# A minibinder against a tail fiber assembly protein

We began with a 63-residue minibinder whose first helix lay across the strands and loops of its target, a tail fiber assembly protein from Enterobacterales.

Here is the target: MMFKFSDNAQTIRVFNFLADTKEFIGAGDAYIPANTGLPACCTEIEGPQPEKGCVICFDPDKQAWFQIENHRGEVVYDKATAHERVIELLGPLPDGYTYVKPIGDYVKWDGEKWVSDIEAENEALISQARAKKAQLTRDADSIINTLTDAIELGMATESEKNKLIEWKKYRIQLSRIDCTIPADICWPAISAE

And here is the starting design: SKRKRYERKYRLKIIHQLLKIYLQNYFGKKMDKADGEDIEEIVEEYEEMMKLAEEIYRELLKQ

Predicted starting complex, target first:
Amino acid sequence: MMFKFSDNAQTIRVFNFLADTKEFIGAGDAYIPANTGLPACCTEIEGPQPEKGCVICFDPDKQAWFQIENHRGEVVYDKATAHERVIELLGPLPDGYTYVKPIGDYVKWDGEKWVSDIEAENEALISQARAKKAQLTRDADSIINTLTDAIELGMATESEKNKLIEWKKYRIQLSRIDCTIPADICWPAISAE
Amino acid sequence: SKRKRYERKYRLKIIHQLLKIYLQNYFGKKMDKADGEDIEEIVEEYEEMMKLAEEIYRELLKQ
Repeated sequence: MMFKFSDNAQTIRVFNFLADTKEFIGAGDAYIPANTGLPACCTEIEGPQPEKGCVICFDPDKQAWFQIENHRGEVVYDKATAHERVIELLGPLPDGYTYVKPIGDYVKWDGEKWVSDIEAENEALISQARAKKAQLTRDADSIINTLTDAIELGMATESEKNKLIEWKKYRIQLSRIDCTIPADICWPAISAE
Repeated sequence: SKRKRYERKYRLKIIHQLLKIYLQNYFGKKMDKADGEDIEEIVEEYEEMMKLAEEIYRELLKQ
């Protein structure tokens, strides 16, 4: 039913909605001066009770309320990236999300569930092994260079001469590590004493 | 939690709009009943209350 203008001021019961989403937020009174229309963001039309899992929103063009799914605040996971996200918009759950929480760092969605991404996991382990080997080799190079300088300048102790031999052996052991099979790596150890 | 933070923002948005609706109704009736000399004071009070409602809402959202 359309609102009818009156020559007299009137107080009427209205049903209010948010300006952006048109979501129902409560009934109340509206004071309407003579020969004035309804205030913004309200209607005289009472909406139905929301269905389970829904809210009601007003369609100004149809002058009617409609049900819309409300998943706002629900935690979901992007099927492509496994990233967590909180739903912010009204409406059906968008495609590409699941409620199932991924377990582990290297997972992929197989169309039904999270499964291990064995290839990505192995590649990450190889990369980690290569980074560790490079770091330990740089550390060994620095120490070997210092000890070598001490020997060349006649400043080395007998302990430092022996340490140089041990550090050179350590560097050779590092150079022989095969990072392509990370699970099999036996990292050499050395004391900096 | 993320859910609680979103629920808080949603409730604040609703309260803010309902408060503005209440203020518009209250001052609308007050202005219609007023004789001309008081209208300027009522309008000033209305504008102050609307500004305060907006400031409170913005401040609460920062928390």

Every structure and outcome that follows was predicted by computation, and none was measured.

At the start of that helix, binder K2, R3 and Y6 met the target around G73, E84 and V86. In the middle, binder positions 10 through 21 faced target N16, L18, D20, E23 and I25. At the far end, binder N25, K29 and D32 gathered around target Y31. Each round made one substitution in the best design so far, which I'll call the parent.

## The start and middle of the first helix

After Y to L at position 6, our first round, the binder was predicted to bind as before. The tyrosine had touched target V86 and E88, while leucine reached only E88, and binder K2 lost its salt bridge to target E84. Apparently neither lost contact was essential. The parent stayed.

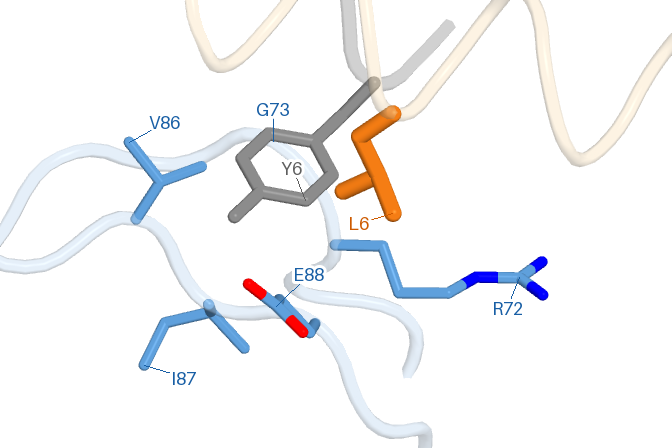
Y to L at position 6, with the old side chain gray, the new one orange, and target residues, including V86 and E88, blue. These views use one predicted model apiece and draw its polar contacts as dashes; a bond that most other predictions lack is treated as absent in the text.

Q to R at position 17 yielded a binder predicted to grip as firmly as the parent, so glutamine remained. It had touched target L18 and I25 and hydrogen-bonded to the backbone of target F17. Arginine kept the I25 contact and bonded to the backbone of target A40 instead, perhaps an even trade.

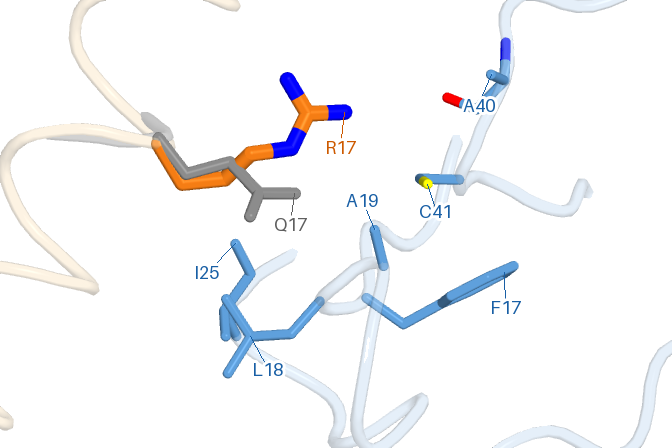
Q to R at position 17, with target F17, L18, I25 and A40.

For I to D at position 14, the prediction was a loss of binding, and the substitution was dropped. Isoleucine had rested against target I25; with aspartate, the binder could not be placed reliably. A charge beside that hydrophobic side chain was probably costly.

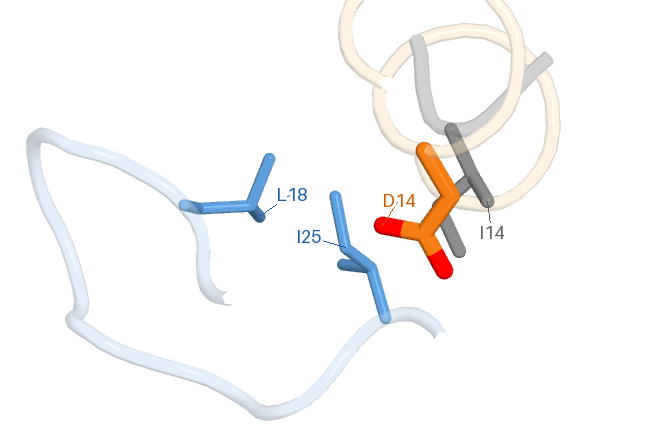
I to D at position 14, with target L18 and I25.

After K to A at position 2, the modelled binding was about the same, and the parent stood. Alanine still touched target V86 but could not form the salt bridge with target E84. Binder R3, Y6 and Y10 also shed contacts, suggesting some slack at this end.

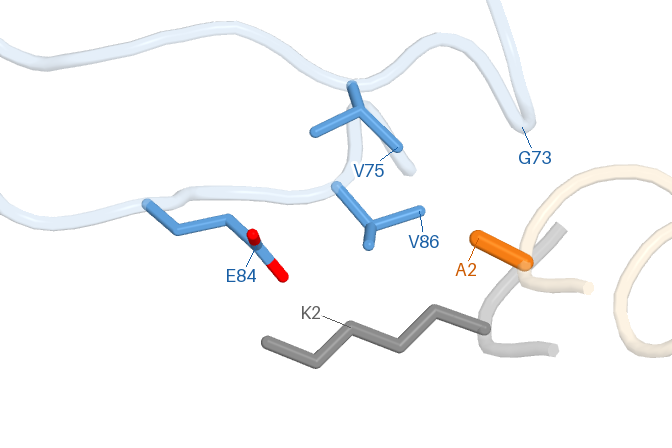
K to A at position 2, with target E84 and V86.

I to Y at position 21 gave a binder expected to hold less firmly, so isoleucine stayed. It had sat against target N16, where an aromatic ring may have been too bulky, though the variant gave no trustworthy arrangement to inspect.

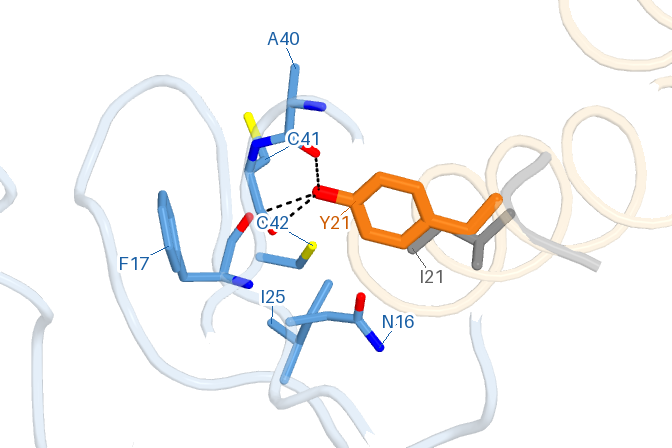
I to Y at position 21, with target N16, F17 and I25.

With Q to E at position 17, the computed result was a large improvement in binding, and this became the parent. Glutamate kept touching target L18 but gave up target I25 and the hydrogen bond to target F17. Elsewhere, binder I14, N25 and D32 gained contact with target L18, A30 and P33, respectively, while hydrogen bonds to the backbone of target G73 and D29 disappeared. The helix may have settled differently, but the glutamate's own contacts did not explain so large a gain.

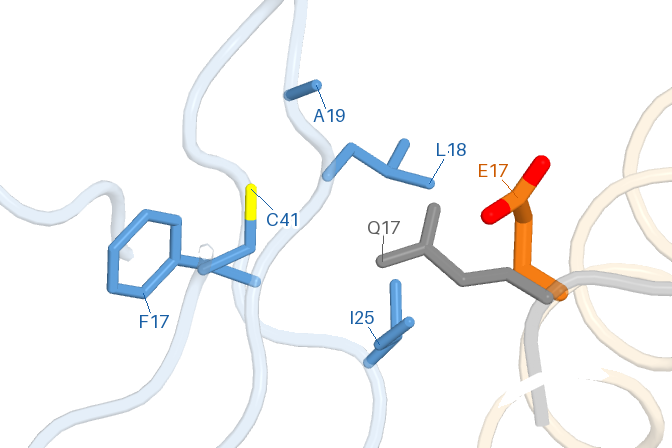
Q to E at position 17, with target F17, L18 and I25.

After K to A at position 2 in this new parent, the binder was expected to hold about as well. The salt bridge to target E84 vanished and alanine only grazed target V75 and V86. Water competes for surface charges, which may be why the bridge mattered little. Lysine was retained.

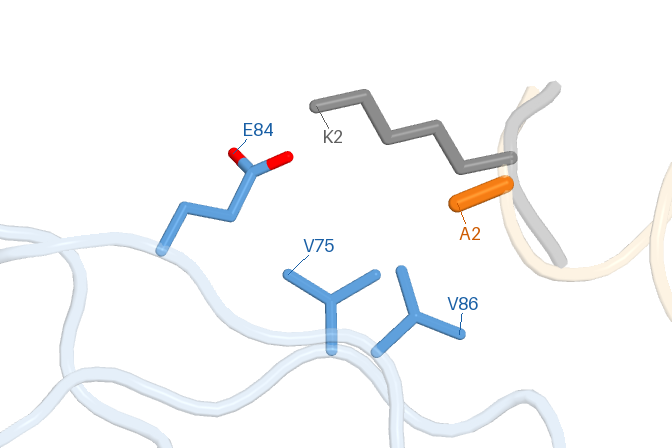
K to A at position 2, with target V75, E84 and V86.

## Target P33, and back along the helix

G to V at position 28 yielded a firmer predicted grip and joined E17 in the parent. Glycine had made no lasting contact, whereas valine reached target P33. A small hydrophobic group suits the proline ring, and replacing flexible glycine may also have steadied the helix.

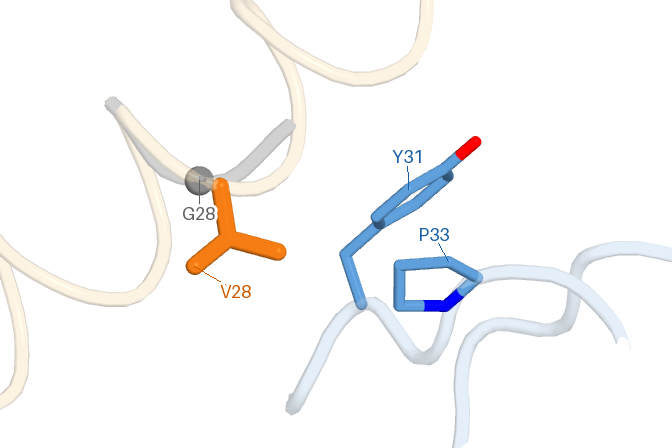
G to V at position 28, with target Y31 and P33.

For I to V at position 14, the modelled result was no change in binding, and isoleucine stayed. The shorter valine lost target L18 but still met target I25. Recall the aspartate: hydrophobic character seemed to matter more here than exact length.

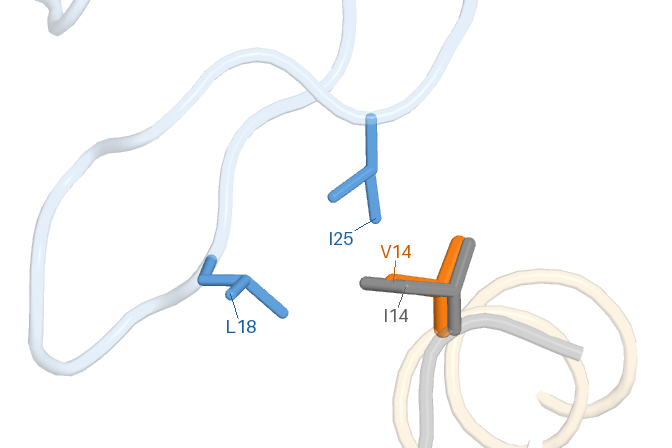
I to V at position 14, with target L18 and I25.

After Y to Q at position 10, the binder was predicted to bind much like the parent, which was kept. Glutamine preserved the hydrogen bond to target E23 but lacked the ring's contacts with target E23 and R72. Binder Y6 and I14 lost contacts too, at no evident cost.

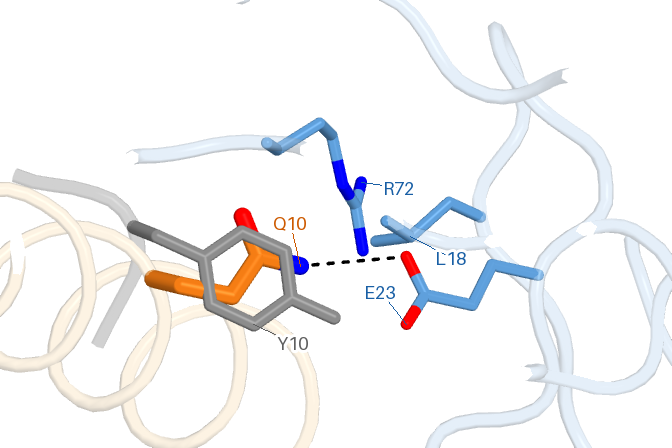
Y to Q at position 10, with target E23 and R72.

V to W at position 28 produced a weaker predicted grip and was set aside. Valine had touched target P33, and tryptophan touched target Y31 as well, so the contacts alone did not explain the decline. Perhaps the site had comfortable room for only a modest side chain.

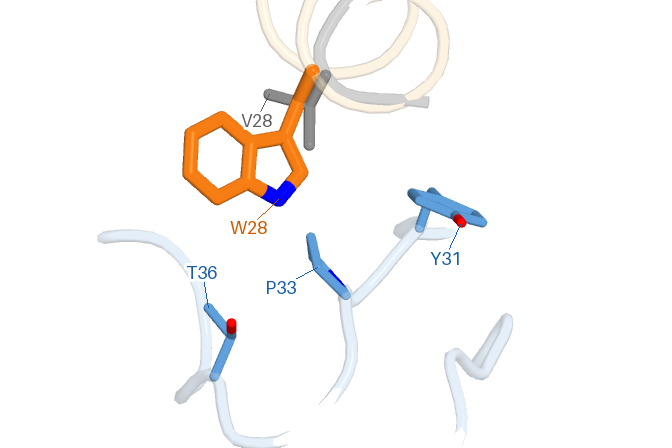
V to W at position 28, with target Y31 and P33.

With Y to F at position 6, no change in binding was predicted, and the parent stood. Both rings lay against target R72, G73, V86 and E88, so the tyrosine hydroxyl appeared dispensable.

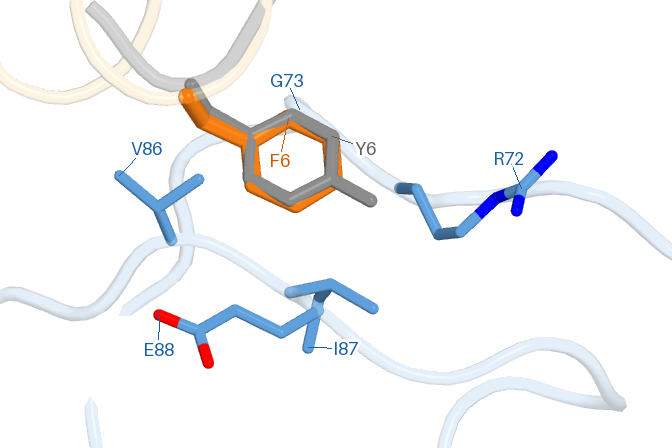
Y to F at position 6, with target R72, G73, V86 and E88.

## Target N16 and the binder's second helix

After I to N at position 21, the binder was expected to bind far more loosely, and isoleucine was kept. Asparagine scarcely reached target N16, where isoleucine had nestled. Binder L18 and N25 picked up contacts, while binder Y6 and I14 lost some. Taken with the tyrosine round, this suggested a need for a medium-sized aliphatic side chain; asparagine is also a poor helix former.

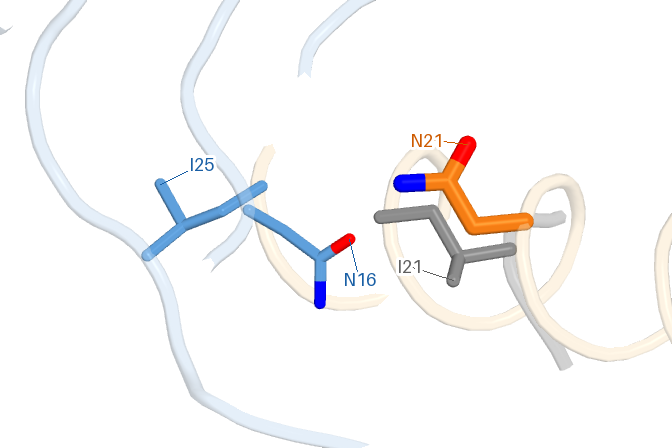
I to N at position 21, with target N16 and I25.

V to K at position 43 gave a binder expected to grip just as firmly, and it was not carried forward. This position lay on the second helix, where neither side chain consistently met the target, which probably explained the indifference.

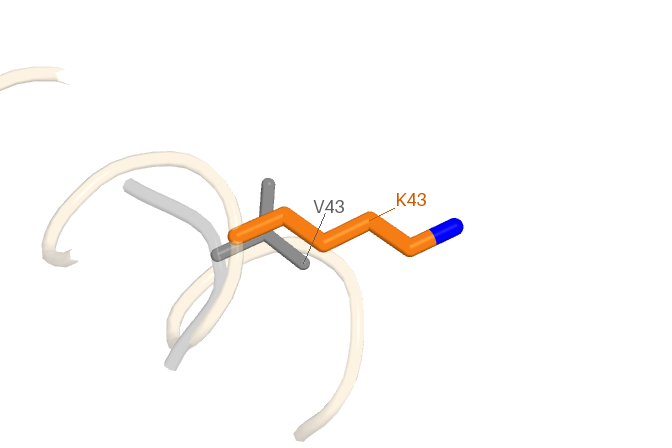
V to K at position 43, with no target residue near enough to draw.

## Around target Y31

For D to V at position 32, the computed result was a loss of binding, so aspartate stayed. Both residues touched target Y31 and P33, but only aspartate could hydrogen-bond to that tyrosine. Hydrophobic contact apparently could not replace the bond.

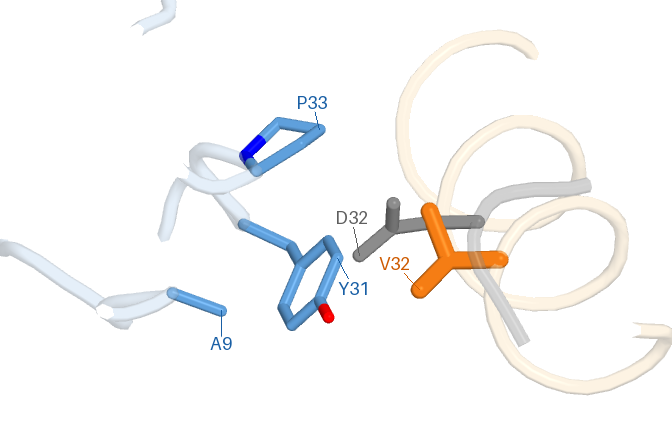
D to V at position 32, with target Y31 and P33.

After D to Y at position 32, the binder was predicted to bind more loosely, again leaving the parent in place. The new ring touched target P33 but lost target Y31 altogether, and binder Y10 made less contact with target E23. Both replacements removed the hydrogen bond to target Y31, a plausible common cause.

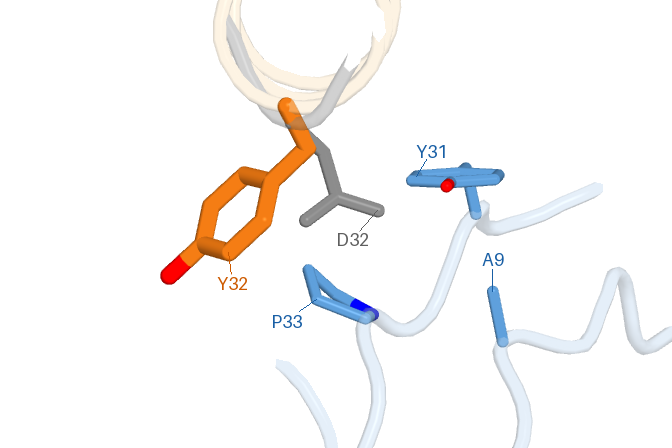
D to Y at position 32, with target Y31 and P33.

## Around target E23 and E84

Y to L at position 10 left the predicted grip about the same, and tyrosine remained. Leucine lost target E23 and only brushed target R72. Binder I14 slipped from target L18, while binder Y6 gained a hydrogen bond to the backbone of target E88. Even the bond that glutamine had preserved thus seemed optional.

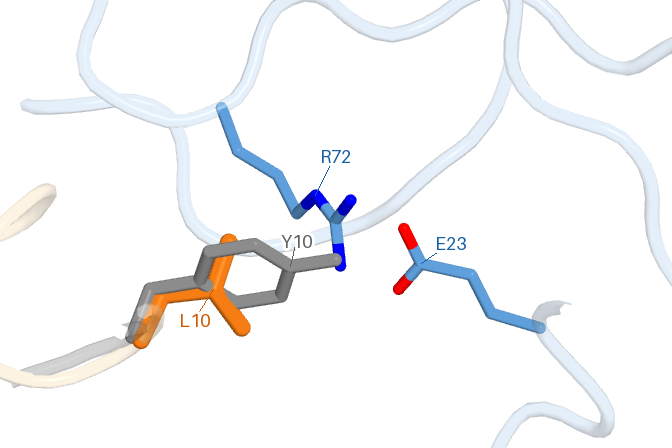
Y to L at position 10, with target E23 and R72.

With K to A at position 2, now alongside E17 and V28 in the binder, the prediction was again no change, and lysine stayed. Alanine kept contact with target V86 and lost target E84, while binder Y6 gained a hydrogen bond to target R72. The salt bridge still looked expendable.

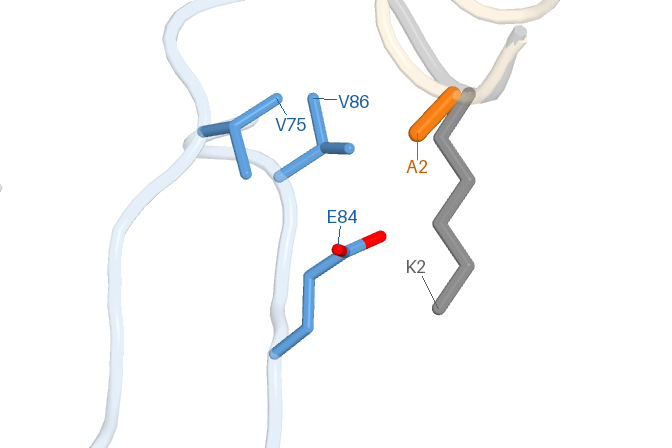
K to A at position 2, with target V75, E84 and V86.

## The whole interface

The best design carried Q to E at position 17 and G to V at position 28. Its interface was modelled with confidence, and it was predicted to bind far better than the starting design.

Here is its sequence: SKRKRYERKYRLKIIHELLKIYLQNYFVKKMDKADGEDIEEIVEEYEEMMKLAEEIYRELLKQ

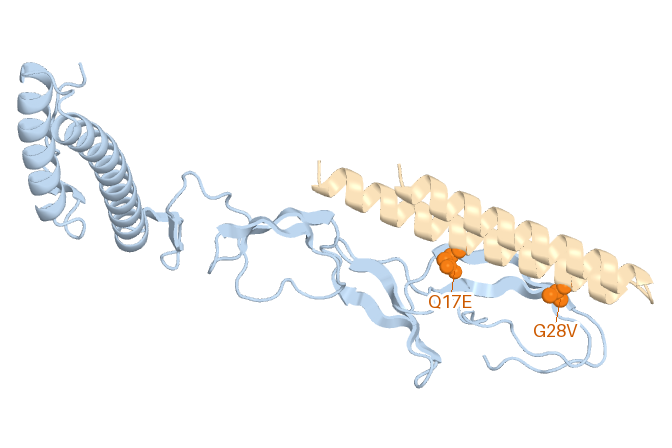
The final complex, with the target pale blue, the binder pale orange, and the changed side chains at positions 17 and 28 as orange spheres.

So what did this target want? The predictions favored a helix anchored through its middle and far end: isoleucine or valine at position 14 against target I25, glutamate at 17 beside target L18, isoleucine at 21 against target N16, a compact valine at 28 on target P33, and aspartate at 32 hydrogen-bonded to target Y31. Binder positions 2, 6, 10 and 43 tolerated every substitution tried. The predictions argued against aspartate at 14, a bulky ring or small polar group at 21, tryptophan's bulk at 28, and giving up the hydrogen bond at 32.